Engineer: The target is the HemN C-terminal domain-containing protein from Candidatus Saccharibacteria bacterium.

Target sequence: MADKEVLTREQEMIEAIYLGLRMTPGIDLIWFQQKFGINFIETYKDVITDLEKRNYIITDASRTALTRQGRAFLDGITSMLVVQDFSEAQWKR

Starting minibinder: MSAAEELQALINDAVAAIDRFGASGSLKDFKAARKIAEKAVRRSFDFPDATPEIAALKNTIPLLYIKLMRMRIRQRHPEDFPNGKYWDDQ

Here is the predicted structure of the unmutated complex.
């Protein structure tokens, strides 16, 4: 049963983001671009800028990771990234 | 229907669908809940943040969507919960 589901692109991206942020190294941005064909930093630029200003994440060319302070807000941070995806899809129509 | 009433209805529909998935654990119920929650997220963008009540209702909706996704992630990746790779595993 587990391998019969066809995941949507959005579902795969949400899993990658959520599970990646739970790990200390964070999301591997090189792998993310290889898997999904998108530049994480450019796609989520506004959200990343806000979260870095608040010291909730650290982002460089290879990773985005939660700070210790940001770990308390994993669900919220994930939701901000997901909302940006929906806003862009809605806007592109 | 007022903005607050419509937002509350979206929340109620999402909660009910998420609860049904929680009880059944089925892929069918997950997909139904996902459609309802995604609709709620998209619809919520149509309402400006006119009052603190509206803003609070709008903020609830993406968190419900992430709650649903976390529930499904748990089913799909049981090895990551609760003994998964957390921040203190490094």
């Amino acid at each position: 049963m587990a391998d019969k589901e066809v995941l949507t692109r959005e579902q795969e991206m949400i899993e990658a983001i959520y599970l990646g942020l739970r790990m200390t190294p964070g999301i591997d941005l090189i792998w993310f671009q290889q898997k999904f064909g998108i530049n994480f930093i450019e796609t989520y630029k506004d959200v990343i800028t806000d979260l870095e200003k608040r010291n909730y994440i650290i982002t460089d060319a290879s990773r985005t990771a939660l700070t210790r302070q940001g770990r308390a807000f994993l669900d919220g941070i994930t939701s901000m990234l997901v909302v940006q995806d929906f806003s862009e899809a809605q806007w592109k129509r | 229907m007022s903005a607050a009433e419509e937002l509350q209805a979206l929340i109620n529909d999402a909660v009910a669908a998420i609860d049904r998935f929680g009880a059944s654990g089925s892929l069918k119920d997950f997909k139904a809940a996902r459609k309802i929650a995604e609709k709620a997220v998209r619809r919520s963008f149509d309402f400006p943040d006119a009052t603190p009540e509206i803003a609070a209702l709008k903020n609830t909706i993406p968190l419900l969507y992430i709650k649903l996704m976390r529930m499904r992630i748990r089913q799909r990746h049981p090895e990551d919960f609760p003994n998964g790779k957390y921040w203190d595993d490094q």

Analyst: Every structure and change in binding here is predicted, not measured.

Engineer: Evaluate the effect of Met69Ile + Arg76Phe + Phe81Met on the binder's affinity. Met69 touches target Ile14, Arg76 target Glu5, Leu7 and Glu15, and Phe81 target Leu19 and Arg22.

Analyst: Predicted affinity falls sharply, and no reliable pose emerges. Losing Arg76's salt bridges to both glutamates may contribute, but the changes aren't separated.

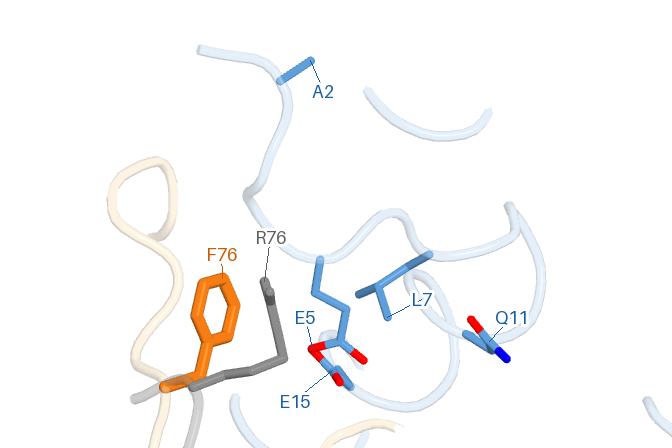
Arg76Phe, with the old side chain gray, the new orange, and target Ala2, Glu5, Leu7, Gln11 and Glu15 blue. Each close-up shows one of several predicted models, with close polar atoms joined by dashes; the discussion ignores those that don't recur across predictions.

Engineer: Phe45 rests against target Val83, Phe86 and Ser87. Does Phe45Tyr undermine the parent sequence?

Analyst: Yes, predicted binding suffers badly. The added hydroxyl may not suit this parent's fit, but the placement is too uncertain to tell.

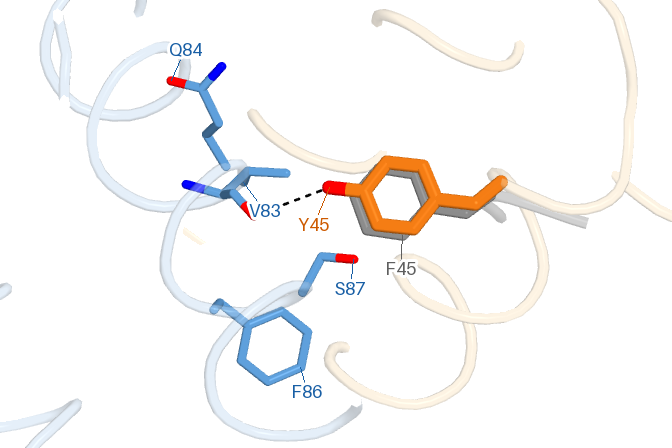
Phe45Tyr beside target Val83, Gln84, Phe86 and Ser87.

Engineer: Loop residue Asp80 hydrogen-bonds through its backbone to target Arg22. Is binding better after Asp80Lys, or not?

Analyst: Better, as modelled, so it joins the parent sequence. Lysine keeps that bond and reaches target Leu19, probably helping through its longer hydrocarbon stem.

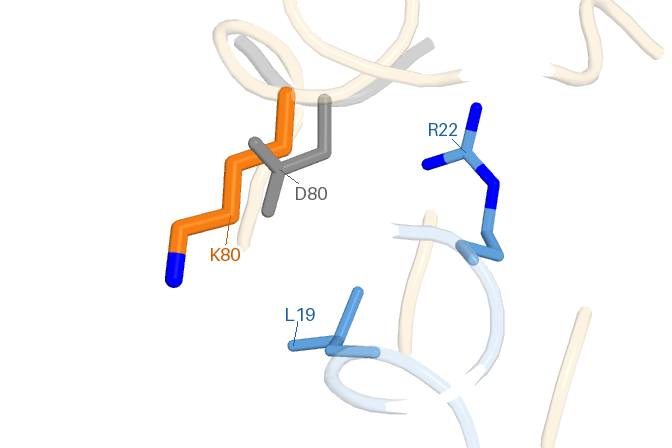
Asp80Lys beside target Leu19 and Arg22.

Engineer: Neighboring Phe81 now contacts target Tyr18, Leu19 and Arg22. Evaluate Phe81Leu.

Analyst: Computed affinity drops steeply. Leucine finds no stable contact and binder Lys80 loses its hold, despite new contacts elsewhere. The broad ring seems to anchor this loop.

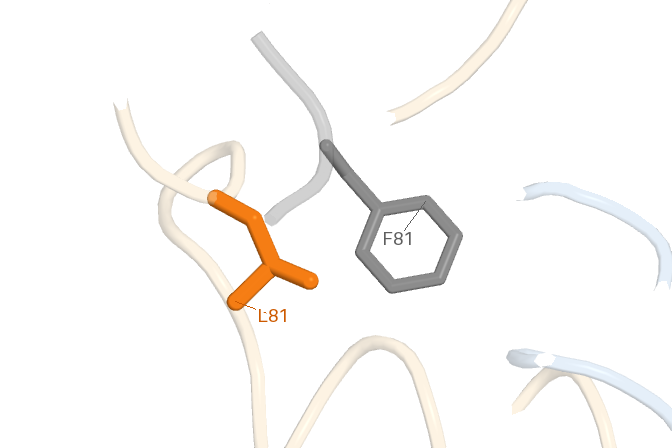
Phe81Leu, with the old binder overlaid on the new pose and no target residue near enough to draw.

Engineer: Ile66, in helix 3, meets target Asp75, Thr78, Ser79 and Val82. Does Ile66Leu undermine that fit?

Analyst: Yes, modelled binding weakens. Leucine keeps every partner except Val82, suggesting that branching matters as well as hydrophobicity.

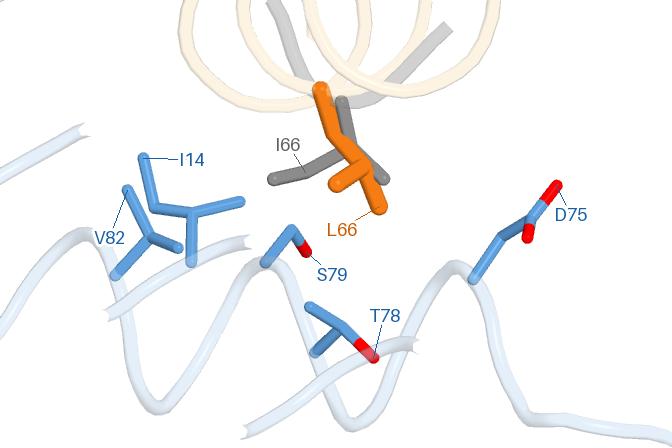
Ile66Leu beside target Ile14, Asp75, Thr78, Ser79 and Val82.

Engineer: Arg76 bridges target Glu5 and Glu15 and lies against Leu7. Is binding better after Arg76Tyr?

Analyst: No, it's predicted to be far worse. Tyrosine has no lasting contact, and binder His77 leaves target Leu19. The acidic pair apparently needs a positive charge.

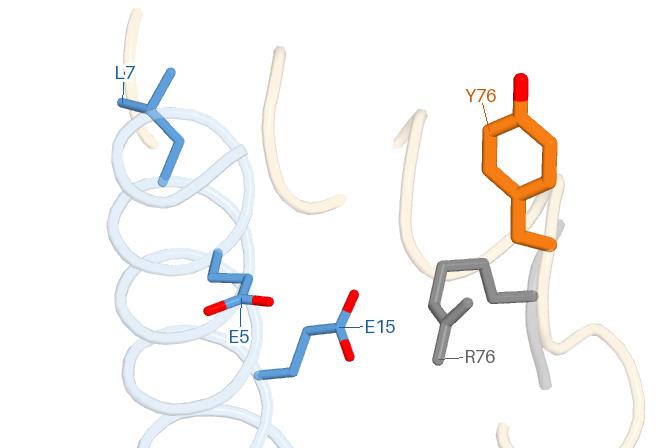
Arg76Tyr beside target Glu5, Leu7 and Glu15.

Engineer: Evaluate Arg70Met. This helix 3 arginine leans on target Tyr18 and forms a salt bridge with target Asp75.

Analyst: Predicted affinity increases, and the change carries forward. Methionine lies against target Tyr18, Asp75 and Thr78. The pose shifts: some contacts go, while binder Glu38 and Val41 reach target Trp91, and binder Lys31 bonds to target Lys4. A flexible nonpolar chain may let the helices settle better.

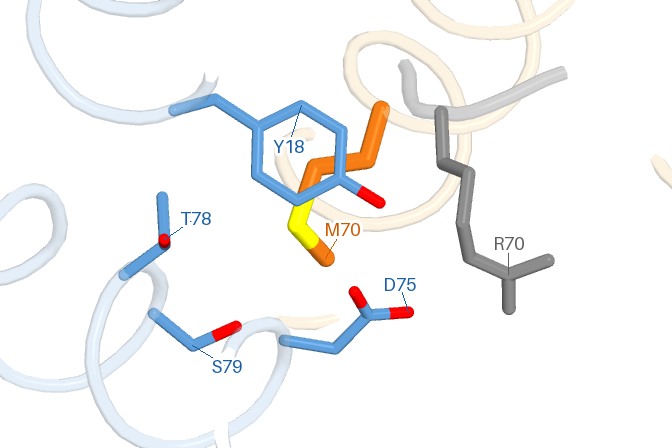
Arg70Met beside target Tyr18, Asp75, Thr78 and Ser79.

Engineer: Does Lys31Asn + Met70Trp + Lys80Leu undermine the new parent? Lys31 and Met70 make those contacts, and Lys80's backbone bonds to target Arg22.

Analyst: Yes, severely, by prediction. Asn31 only grazes the target, while Leu80 keeps its bond and touches target Met23. Trp70 adds target Ile14, Ser79 and Val82, but binder Pro62, Met69 and Ile73 lose contacts. Its bulk may displace them, though the changes aren't isolated.

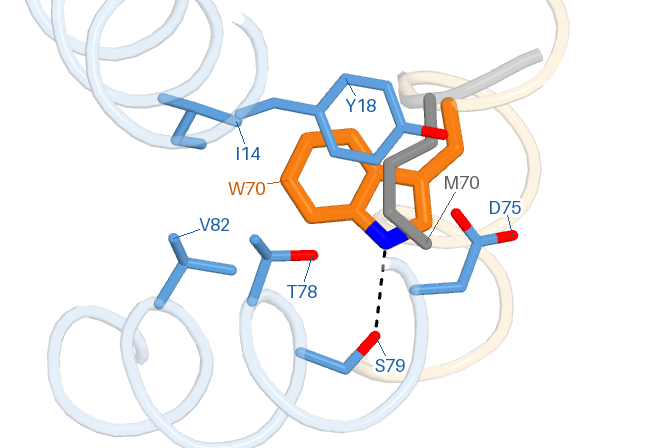
Met70Trp beside target Ile14, Tyr18, Asp75, Thr78, Ser79 and Val82.

Engineer: Arg34 hydrogen-bonds to target Gln11, Val41 touches target Phe86 and Trp91, and Ile66 now meets target Ser79, Val82, Val83 and Phe86. Is binding better after Arg34Gln + Val41Asn + Ile66Lys?

Analyst: No, it's computed to be much worse. Gln34 scarcely reaches Gln11, Asn41 disengages, and Lys66 retains only Ser79 and Val82. Polar replacements plausibly suit the target's hydrophobic patch poorly.

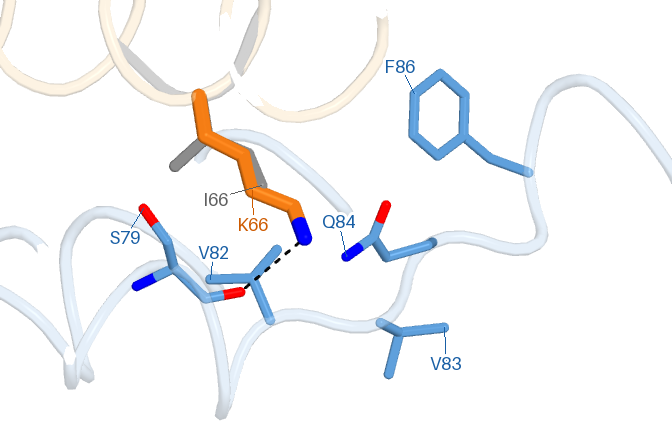
Ile66Lys beside target Ser79, Val82, Val83, Gln84 and Phe86.

Engineer: Evaluate Leu27Ala + Arg34Asn + Met70Leu. Leu27 touches target Asp3 and Glu5, Arg34 target Gln11, and Met70 target Tyr18, Asp75 and Thr78.

Analyst: There's no discernible effect on predicted affinity, so the parent stays. Ala27 loses contact and Asn34 nearly does, while Leu70 keeps methionine's partners. A new hydrogen bond from binder Tyr65 to target Gln11 may compensate.

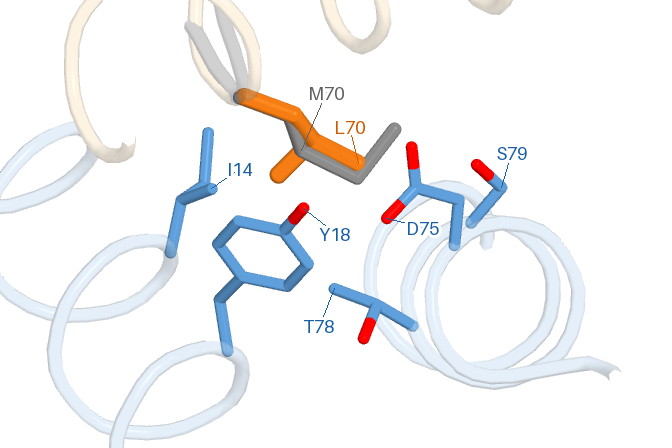
Met70Leu beside target Ile14, Tyr18, Asp75, Thr78 and Ser79.

Engineer: Asp89, in the binder's tail, pairs with target Arg71. Does Asp89Glu undermine binding?

Analyst: No, the candidate keeps pace in the predictions, though it isn't adopted. The salt bridge disappears, suggesting it contributes little.

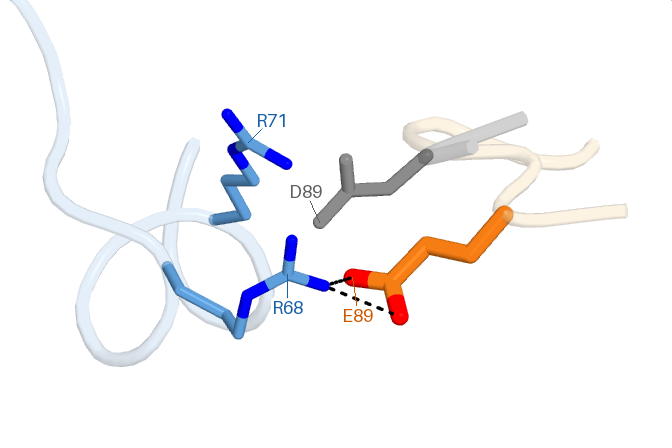
Asp89Glu beside target Arg68 and Arg71.

Engineer: Lys80 has that backbone bond to target Arg22. Is binding better after Lys80Ile?

Analyst: Not better; it's modelled as unchanged, and lysine stays. Isoleucine leans on Arg22 and preserves the bond, as every side chain tried here does, presumably because the backbone makes it.

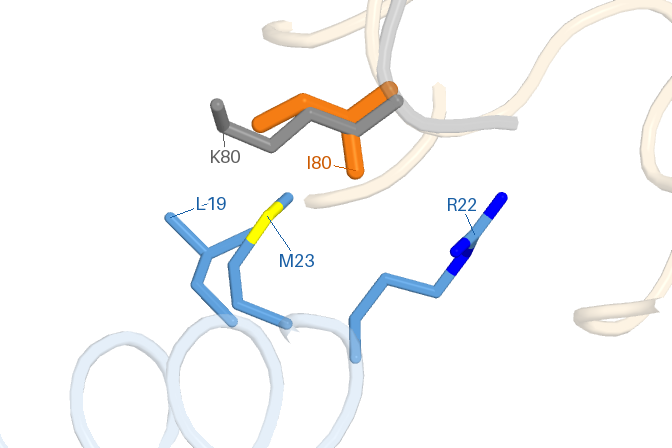
Lys80Ile beside target Leu19, Arg22 and Met23.

Engineer: Evaluate Met70Leu alone, where methionine meets target Tyr18, Asp75 and Thr78.

Analyst: Expected affinity stays about level, so methionine remains. Leucine holds the same partners, although binder Tyr86 and Asp89 lose polar contacts. Either medium-sized nonpolar chain seems adequate.

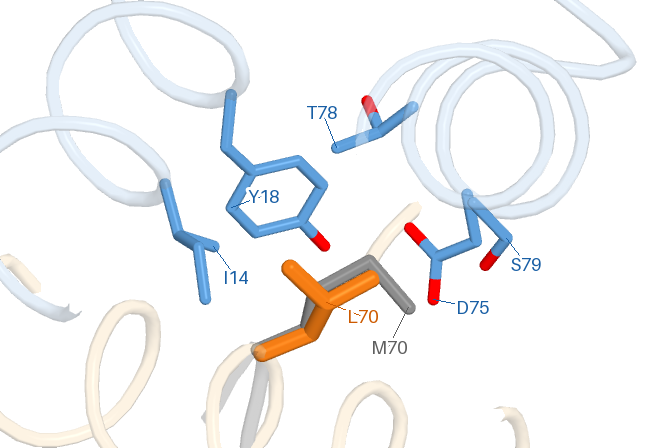
Met70Leu beside target Ile14, Tyr18, Asp75, Thr78 and Ser79.

Engineer: Does Leu27Glu + Arg42Met + Ile66Leu undermine the parent? Leu27 touches target Asp3 and Glu5, Arg42 bonds to target Trp91's backbone, and Ile66 meets target Ser79, Val82, Val83 and Phe86.

Analyst: Yes, predicted binding declines. Glu27 disengages, perhaps repelled by the acids, and Met42 touches Trp91 without the bond. Leu66 keeps its partners and adds target Ile14, but given its earlier cost alone, any of these changes could contribute.

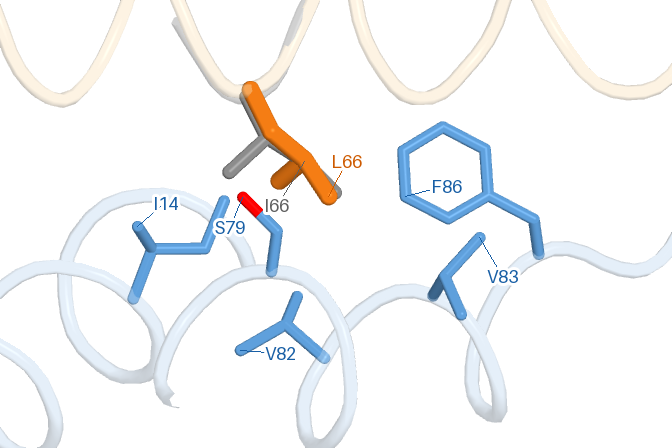
Ile66Leu beside target Ile14, Ser79, Val82, Val83 and Phe86.

Engineer: Val41 touches target Phe86 and Trp91, Phe45 target Ser87, Glu88 and Trp91, and His77 target Glu15 and Leu19. Is binding better after Val41Trp + Phe45Val + His77Lys?

Analyst: No, it's computed to be worse. Trp41 gains no partners, Val45 seems too short to reach, and Lys77 lacks histidine's hydrogen bond to Glu15. Either loss could matter.

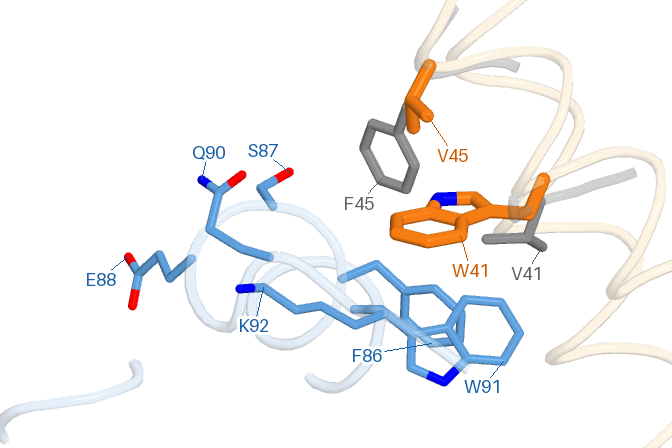
Val41Trp + Phe45Val beside target Phe86, Ser87, Glu88, Gln90, Trp91 and Lys92.

Engineer: Evaluate Arg34Asn + Phe45Tyr + Met69Gln. Arg34 bonds to target Gln11, Phe45 meets target Ser87, Glu88 and Trp91, and Met69 touches target Gln11 and Ile14.

Analyst: Predicted affinity increases, making this the parent sequence. Asn34 only brushes Gln11, while Gln69 hydrogen-bonds to it and keeps Ile14. Tyr45 retains the ring's contacts and bonds to Ser87's backbone. These bonds may help, and the shifted pose may explain why tyrosine is now tolerated.

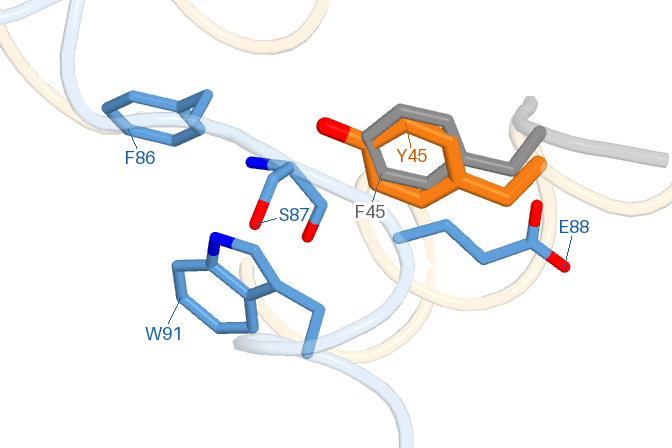
Phe45Tyr beside target Phe86, Ser87, Glu88 and Trp91.

Engineer: With Tyr45 making those contacts, does Tyr45Phe undermine the parent?

Analyst: No, predicted binding keeps pace, and tyrosine stays. Phenylalanine loses the bond, keeps the packing and adds target Lys92. The hydroxyl therefore seems dispensable, pointing to Gln69, Asn34 or both for the previous gain.

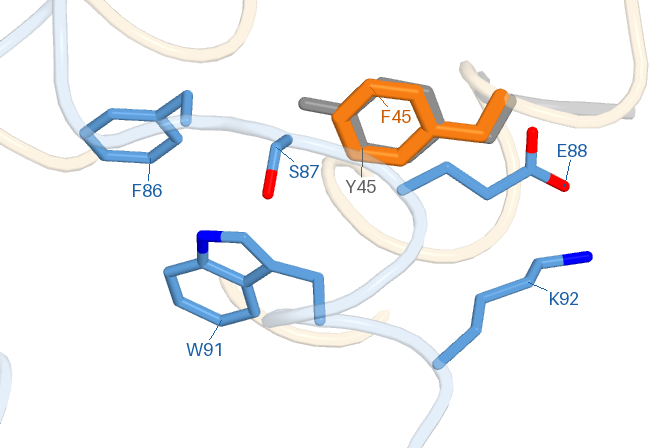
Tyr45Phe beside target Phe86, Ser87, Glu88, Trp91 and Lys92.

Engineer: Which candidate is best overall?

Analyst: The one carrying Arg34Asn + Phe45Tyr + Met69Gln + Arg70Met + Asp80Lys, predicted to bind far better than the start: MSAAEELQALINDAVAAIDRFGASGSLKDFKAANKIAEKAVRRSYDFPDATPEIAALKNTIPLLYIKLQMMRIRQRHPEKFPNGKYWDDQ

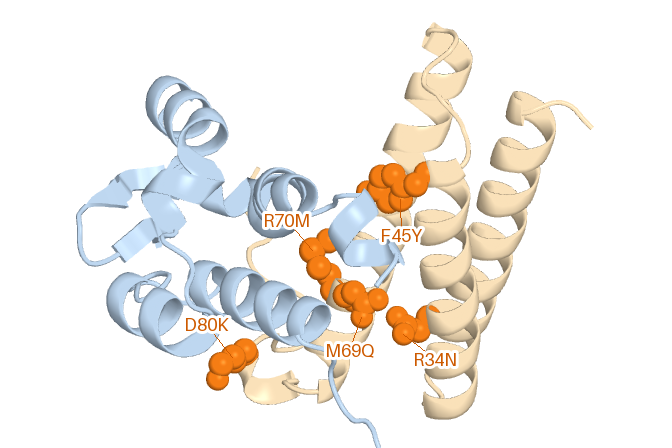
The final complex, with the target pale blue, the binder pale orange and changed side chains as orange spheres.

Engineer: What does this target want from a binder?

Analyst: The predictions favor well-fitted hydrophobic packing: binder Ile66 against target Val82, Val83 and Phe86, binder Val41 and an aromatic residue 45 against target Trp91, and methionine or leucine at 70 against target Tyr18. They strongly favor keeping binder Arg76 at target Glu5 and Glu15, and binder Phe81 at target Tyr18, Leu19 and Arg22. Hydrogen bonds from binder Gln69 and His77 look useful, though neither is tested alone. At binder position 80, lysine beats aspartate and isoleucine does about as well as lysine.

They disfavor an aromatic residue at binder position 76 and leucine at 66 or 81. Less certainly, since those changes come in combinations, they argue against tryptophan at 70 and polar residues at 41 and 66.